A binder for this bacterial alcohol dehydrogenase faces a chemically mixed site. Nonpolar side chains on helices lie beside charged ones and an exposed strand edge, so covering the greasy surface also means finding partners for polar groups that would otherwise bond to water.

The target sequence is: MQKRCGACAFCREEHPNSFVTAGNCANPTLTGVNVDGALAEYVAADVGGTVLLPDGISYEDAAPTVCAGYTTWAGIRRADARPGARVAVVGLGGIGHFAIQFAKAVGYHVIAVKHELARELGADDVVTDGAALKEIGGADVLLHTSSSHATAIDAMTGLRPWGKLVLMGLAEDEMILPALPLTTNSYQVIGSAHNGMEYLAEALDIVARGQVKPMVELFPLERVNDAYRKAAAGEARFKAVVTL

The starting minibinder, 94 residues long, is: GVSLEDAELDVKIVRDGGRTYFQIEMIAEDDEGELVQRRRVRLPPDAKRDKLLLVIEQPTGDAMQFTLVHKETGDIHPFELPPFTDADRRRHHH

A model of the two together, with the target as the first chain:
């Protein structure tokens, strides 16, 4: 993620600092712009600056929270559901395991689509598909964290009128939504990434209080390629972290 | 193209030109030879390996995402290694 330059027309506009808005800067502050692979300088972009970690959070918990936790929490906040809302989560991976826990921490009724393991993370119900979701009363919000768009689209069968579909994944394949159900049910489709530094601070605070526990697999450096292969295959439960 | 599952990582602390770096290379091989993507993150001069964490994220397409954490400074650096291209082919005779 690139830093904003602070001087161009885009940066002077009132945009939230995020991965998307930083990428639109006309003159981003970069190191390594001309990478040749020998002595290239690489910069890890932050979200508008350094975030002060709250007391009580370990770095092992903070690291996955900065990316997957932040995206997840921002998406839940963008959904802006009423107290007591029913929130269904599709997918149980790096984003999904945060989604279940954050939604539960807010006080929502949390329903996982598939994945019985979600009960251990605080899900109130686990259903097999959209029809089963509808059968137990449906959801007001559907959090799509899965690599399978088909699973999320099926789960929309259980989305209540005026419901919201929140997209949190970074999958590159196209998602094809049925237009008539969106129209007749007045659904909203909401894309979510980071969305601003206040959401990152909130996510870190919730984790620091122990309301959400990032689940990581720790690997020593000599096993870095074991960690890599698990992460690349989507088999980590739920984030692979290498201690150097 | 080259699949991410066929690639390997080489991670180390490198001293170069009086500076200290975290270095990660993603290395793959195809019919035409070796492909290498290298990234370095500059570290304080006294940086110690045991104060670093590397989070390996699930890939998006053929790009891999990572987060480097420096436990002493609290710095958290997300970065990505994009899909391999012919520009990543290792050159043995520069």
């Amino acid at each position: 993620m690139q830093k904003r330059c602070g001087a161009c027309a885009f940066c002077r506009e009132e945009h939230p600092n995020s991965f998307v808005t930083a990428g639109n800067c006309a003159n981003p502050t970069l190191t390594g712009v001309n990478v040749d692979g020998a002595l290239a300088e690489y910069v890890a972009a932050d979200v508008g600056g350094t975030v002060l970690l709250p007391d009580g959070i370990s770095y092992e918990d903070a690291a996955p929270t900065v990316c997957a936790g932040y995206t997840t929490w921002a998406g839940i906040r963008r959904a802006d559901a009423r107290p007591g809302a029913r929130v269904a989560v599709v997918g149980l991976g790096g984003i999904g395991h945060f989604a279940i826990q954050f939604a539960k921490a807010v006080g929502y009724h949390v329903i996982a689509v598939k994945h019985e393991l979600a009960r251990e993370l605080g899900a109130d119900d686990v259903v097999t598909d959209g029809a089963a979701l509808k059968e137990i009363g449906g959801a007001d919000v559907l959090l799509h964290t899965s690599s399978s768009h088909a699973t999320a689209i099926d789960a929309m069968t259980g989305l209540r009128p005026w419901g919201k579909l929140v997209l949190m994944g970074l999958a590159e394949d196209e998602m094809i939504l049925p237009a008539l159900p969106l129209t007749t049910n007045s659904y909203q489709v909401i894309g979510s990434a980071h969305n601003g530094m206040e959401y990152l601070a909130e996510a870190l605070d919730i984790v620091a209080r122990g309301q959400v526990k990032p689940m990581v697999e720790l690997f020593p450096l000599e096993r870095v390629n074991d960690a890599y292969r698990k992460a690349a295959a989507g088999e980590a439960r739920f984030k692979a972290v290498v201690t150097l | 193209g080259v699949s991410l599952e066929d690639a390997e990582l080489d991670v180390k602390i490198v001293r170069d030109g009086g500076r200290t770096y975290f270095q990660i290379e993603m290395i793959a091989e195809d019919d035409e030879g070796e492909l290498v993507q290298r990234r370095r993150v500059r570290l304080p001069p006294d940086a110690k390996r045991d104060k670093l964490l590397l989070v390996i994220e699930q890939p998006t397409g053929d790009a891999m995402q990572f987060t480097l954490v420096h436990k002493e400074t609290g710095d958290i650096h997300p970065f990505e290694l994009p899909p391999f291209t012919d520009a990543d082919r290792r050159r043995h005779h520069h």

Every structure and binding outcome here is a computational prediction, and none comes from an assay. At the outset, the binder's fourth strand pairs with target A240, V242 and L244, while binder A7, L9, M26, I56 and M64 gather around target Y228. Each mutant is compared with the parent sequence, meaning the best design so far.

Would E5Q with L9M count as an affinity-maturing change? No, predicted affinity stays about flat, and the parent sequence stands. On the binder's first strand, methionine keeps leucine's contacts with target V224 and Y228 and its backbone hydrogen bond to N225, suggesting that one flexible nonpolar side chain can replace another. The pose shifts, and loop residue 5 goes from grazing target R229 to resting against A232.

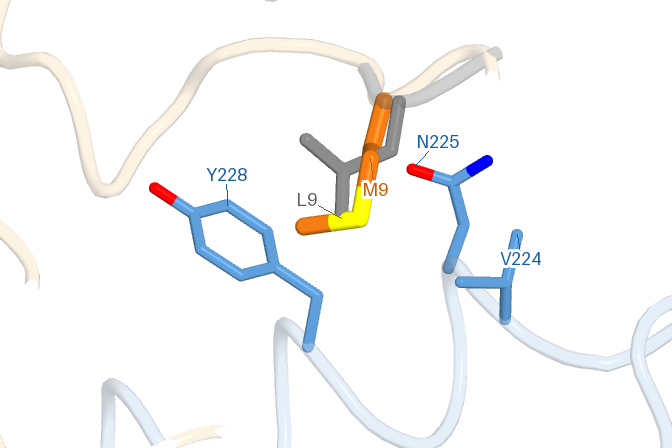
Binder L9M is shown with target V224, N225 and Y228, the old side chain in gray, the new in orange and the target residues in blue. Each close-up shows one of several predicted models, with close polar atoms joined by dashes; the text counts only contacts that most of the models share.

What happens to binding when the binder carries L53K and E57A? It is predicted to deteriorate sharply, and both are dropped. Binder L53, on the fourth strand, lies against target Y59, E60, V241 and T243, whereas lysine keeps only the last two. In the following loop, alanine gives up the salt bridge to target K239. The pose shifts, and either loss could be responsible.

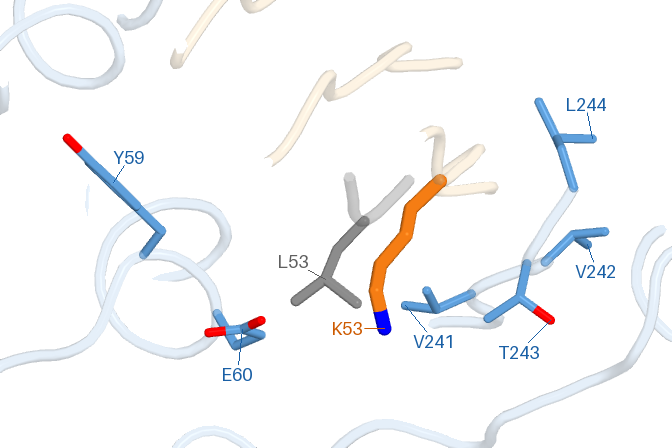
Binder L53K is shown with target Y59, E60, V241 and T243.

With R38F and L53V, does the binder become less sticky toward the target? Yes, it is modelled as less sticky, so the parent sequence remains. Valine is nonpolar but probably too short to fill leucine's place, as it only brushes target V241, V242 and L244 in a shifted pose. Binder residue 38, on the third strand, goes from marginal contact to nothing lasting.

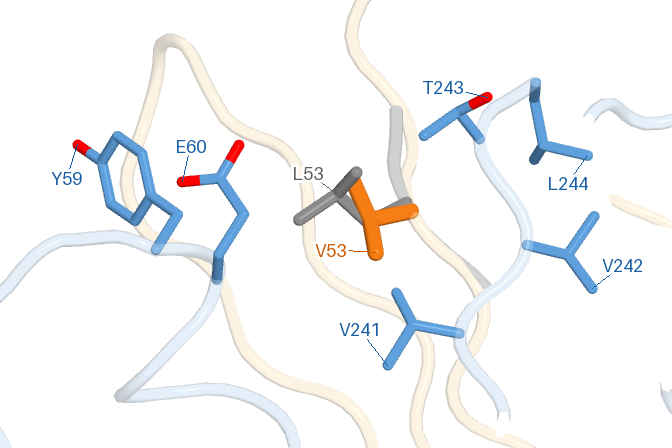
Binder L53V appears among target Y59, E60 and V241 through L244.

Do L9R and L52E make the binder bind better? No, computed binding is far worse, and neither is kept. The original leucines cover nonpolar surface, binder L9 at target V224 and Y228, and binder L52 at target L244. Burying charges there is probably costly, but the mutant cannot be placed reliably on the target, so its contacts are unknown.

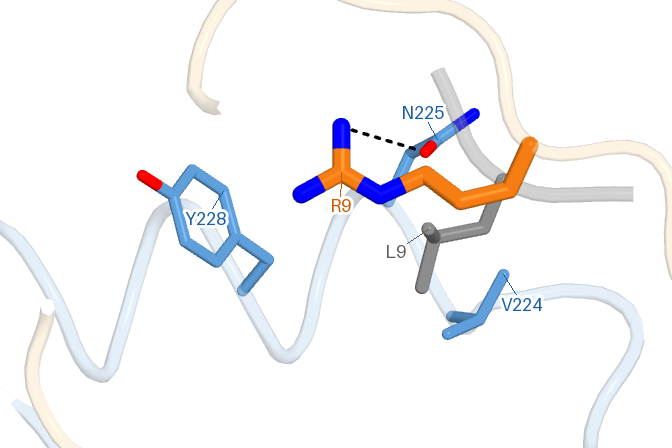
Binder L9R is drawn with target V224, N225 and Y228.

Suppose you are deciding whether to order the mutant with V55S and I76A: does it bind better or worse than the parent sequence? Better, the prediction says, and it becomes the new parent sequence. On the sixth strand, binder I76 leans on target V66; in the shifted pose, alanine instead meets target L53 and pairs its backbone with that of target V51. Binder G74 also gains a backbone bond to target L53, and binder T67 takes over the V66 contact. On the fourth strand, serine keeps target A63 but releases V241. Smaller side chains may let the backbones approach, though neither substitution can be credited alone.

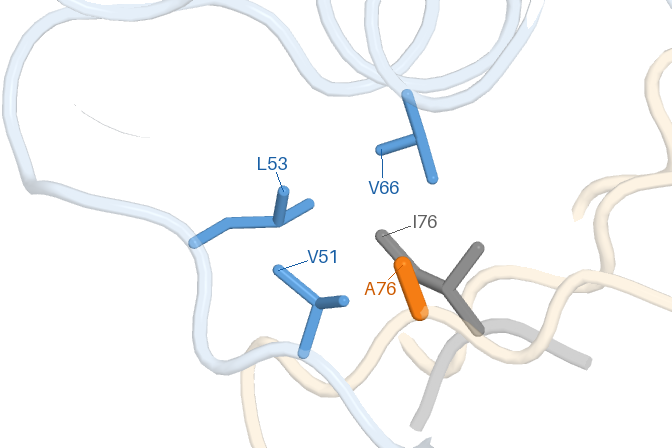
Binder I76A is shown beside target V51, L53 and V66.

Is R42K with P59V an upgrade over the parent sequence? No, it is predicted to be a sideways move and is not carried forward. Binder loop residue 59 trades target A232 for L170, plausibly an even exchange of nonpolar contacts. Binder residue 42, on the third strand, has no stable target partner as either arginine or lysine.

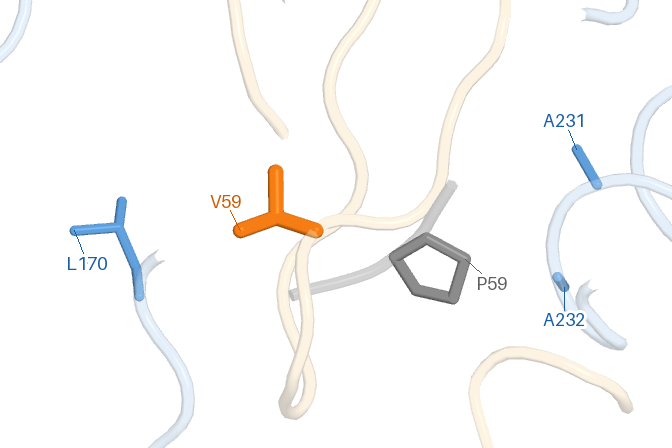
Binder P59V is drawn with target L170, A231 and A232.

Would L9Y with K71W mature affinity? No, the pair erodes predicted affinity severely and is discarded. Tyrosine retains target Y228 and the backbone bond to N225 but loses V224, while binder A7 and M26 come away from Y228. The ring may be too bulky for this cluster. Tryptophan preserves lysine's loop contacts with target Y59, although it could still share the blame.

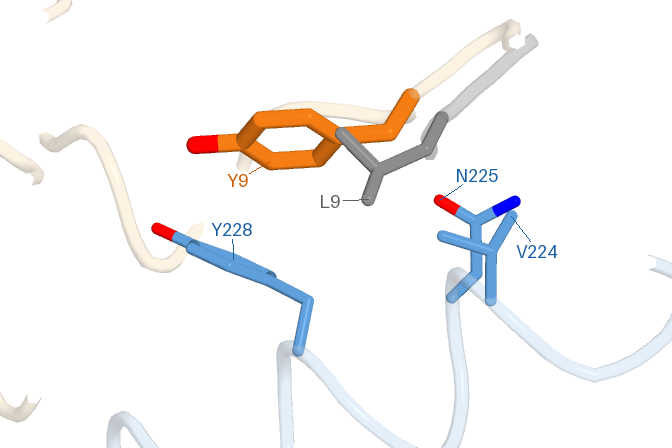
Binder L9Y appears with target V224, N225 and Y228.

How does binding respond when the binder carries A7L and D50W? It is expected to deteriorate greatly, so the parent sequence stays. Both positions are in loops. Leucine remains against target Y228 and adds a backbone bond to R229, while tryptophan loses aspartate's faint contact with target L244. As the pose moves, binder M26 leaves target Y228 and binder R49 loses its hydrogen bond to L244, so the added bulk may do its harm indirectly.

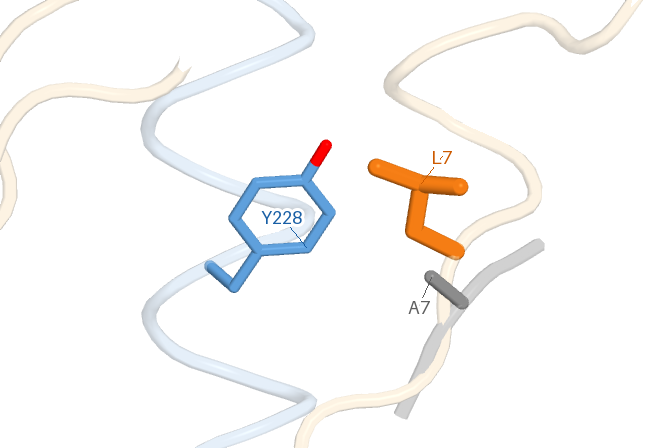
Binder A7L is shown next to target Y228.

Does the binder become less sticky with Y21F and L53K? Yes, far less sticky in the prediction, and both are set aside. Of leucine's target partners, lysine now holds only V241. Binder residue 21, on the second strand, makes no lasting target contact before or after. With binder E57 left in place this time, the result points more firmly to lysine as a poor substitute for the nonpolar leucine.

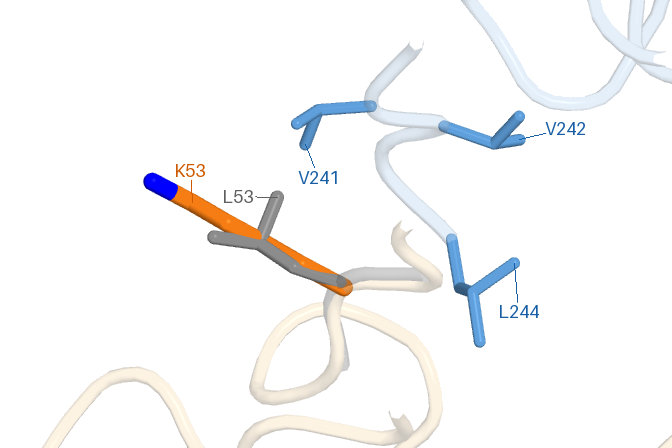
Binder L53K is drawn with target V241, V242 and L244, with the old binder laid onto the new pose.

Do S55Y and T73M help the binder hold the target? No, predicted binding falls steeply, and the mutant is dropped. Tyrosine reaches beyond serine's partner, target A63, to P64 and V241, but the pose shifts and binder E8 loses its salt bridge to target R229. Contacts with target V66 and C67 also go, suggesting that the ring acts as a wedge. Binder loop residue 73 loses its slight contact with target L52.

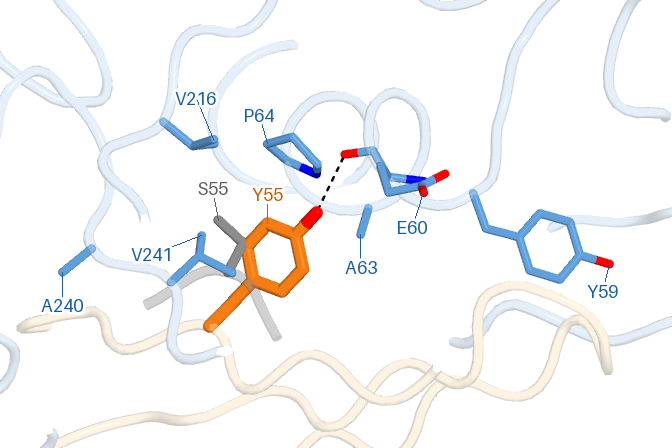
Binder S55Y appears among target Y59, A63, P64 and V241.

If you were choosing what to order, would Q58E with D75E bind better or worse than the parent sequence? Better: computed binding improves, and both substitutions are carried forward. Binder loop residue 58 keeps its hydrogen bond to the backbone of target G94 but leaves G234, and residue 75, on the sixth strand, stays against target T50. Binder T60 also loses target L170. These contacts do not explain the gain.

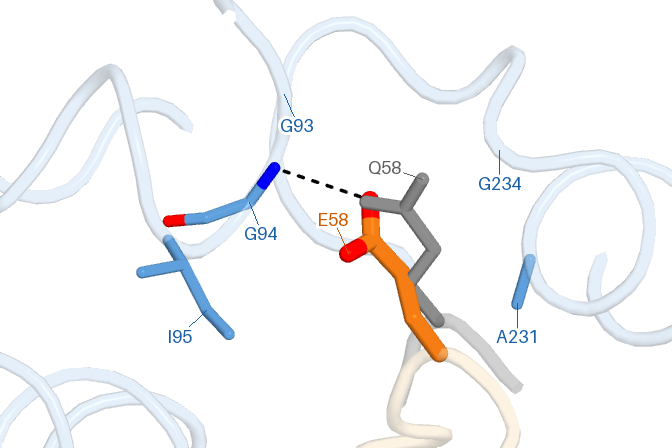
Binder Q58E is shown with target G93, G94, I95 and G234.

Is G61A with P78R an upgrade for binding? No, it is a predicted downgrade, and the parent sequence holds. On the sixth strand, arginine keeps proline's contact with target V66 and adds backbone pairing with G48 and G49 and a hydrogen bond to H194, but it loses F19. That nonpolar contact may be worth more than the new bonds. Binder loop residue 61 also settles more firmly against target E172, so the cause is uncertain.

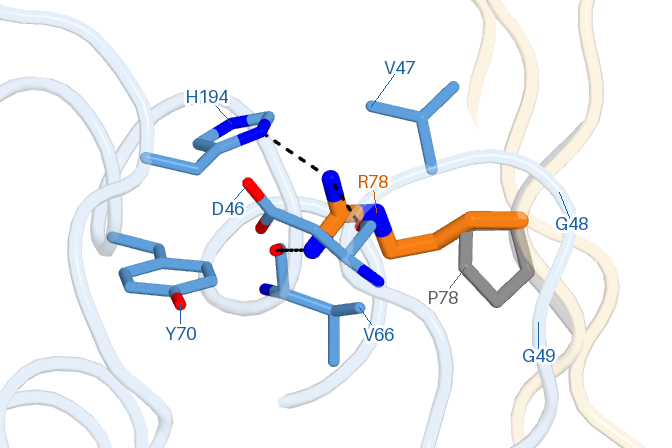
Binder P78R is drawn with target G48, G49, V66 and H194.

Would P78Y with F79I be considered affinity-maturing? No, modelled affinity stays roughly flat, and neither is adopted. Tyrosine makes the same backbone bonds to target G48 and G49 as arginine, but keeps F19 while trading V66 for C67. This fits the idea that covering target F19 matters. Next door, binder residue 79 merely skims target D46 instead of A45.

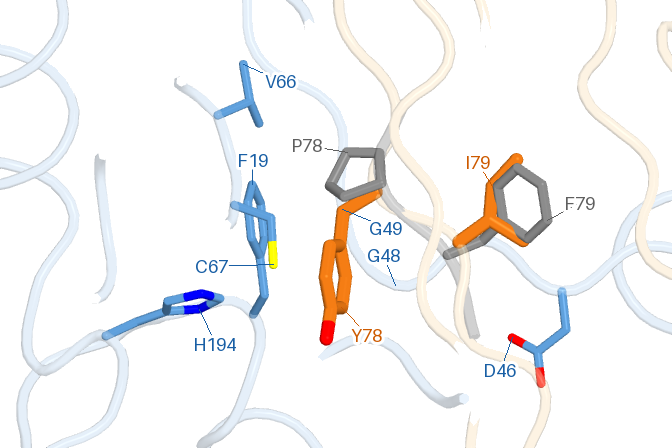
Binder P78Y and F79I appear with target F19, D46, G48, G49, V66 and C67.

What happens to binding with L54R and E57W? It is predicted to deteriorate drastically, and both are rejected. In the parent sequence, binder L54 pairs its backbone with target V242, while binder E57 touches target C67 and forms a salt bridge with K239. Tryptophan cannot supply that charge, and arginine might unsettle the fourth strand, but no dependable arrangement of the complex emerges to check either idea.

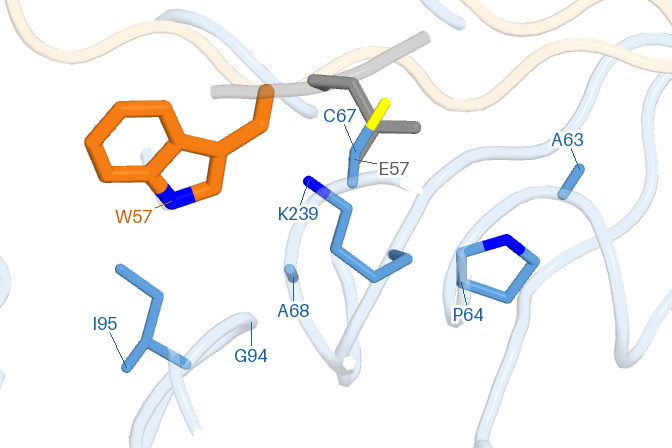
Binder E57W is shown with target C67, G94, I95 and K239.

With L9V and M26L, does the binder lose stickiness? No, it is predicted to be about equally sticky, so the parent sequence is retained. Valine keeps target V224, Y228 and the backbone bond to N225, and leucine on the second strand meets Y228 as methionine does. Binder A7 leaves that ring as binder F66 joins it, suggesting a cluster that absorbs modest nonpolar exchanges.

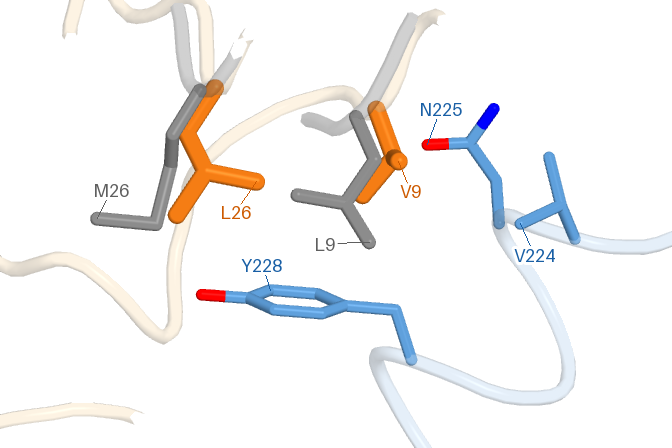
Binder L9V and M26L are drawn with target V224, N225 and Y228.

Is E8V with D88E an upgrade over the parent sequence? No, computed binding moves sideways, and the pair is left behind. On the first strand, valine gives up the salt bridge to target R229 and rests against N225 instead. Either the bridge contributes little or the new contact may offset it. Binder loop residue 88 has no steady partner on the target in either form.

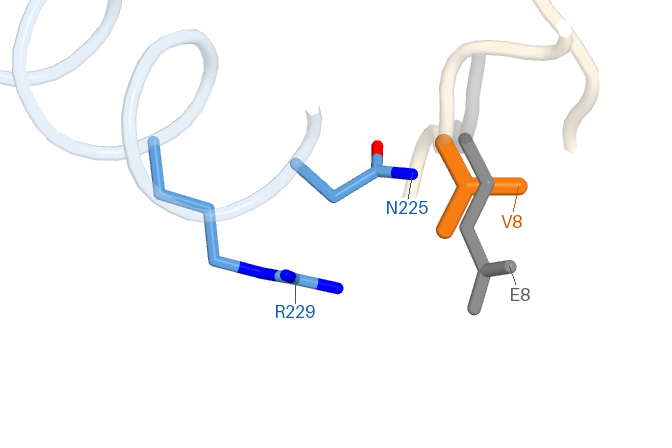
Binder E8V appears with target N225 and R229.

The best design overall carries V55S, Q58E, D75E and I76A. It is predicted to bind far better than the starting design, and its interface is modelled with confidence.

Its sequence is: GVSLEDAELDVKIVRDGGRTYFQIEMIAEDDEGELVQRRRVRLPPDAKRDKLLLSIEEPTGDAMQFTLVHKETGEAHPFELPPFTDADRRRHHH

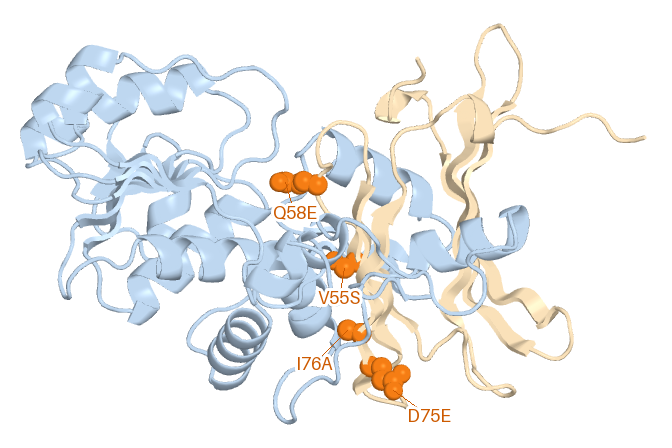
The whole final complex is shown with the target in pale blue, the binder in pale orange and the side chains that differ from the start as orange spheres.

What, then, does this target want from a binder? The predictions favor backbone pairing along two stretches: binder L52, L54 and I56 with target L244, V242 and A240, and binder G74 and A76 with target L53 and V51. The second stretch appears when binder positions 55 and 76 both become small. Glutamates at binder positions 58 and 75 are also favored as a pair, for reasons that remain unclear.

Around this framework, the predictions favor nonpolar side chains of fitting size. Binder position 53 does best with leucine, which spans from target Y59 to V241. Binder position 9 accepts leucine, methionine or valine within the cluster around target Y228, and position 78 accepts proline or tyrosine against target F19. Binder E57 seems worth keeping opposite target K239, although it is never changed alone.

Since the substitutions come in pairs, the warnings are inferences. The predictions disfavor charges in place of binder leucines 9, 52, 53 and 54, a shorter side chain at 53, tyrosine at 9 or 55, and added bulk at 7 and 50 together. A larger residue that gains local contacts can still weaken predicted binding if it displaces the rest of the interface.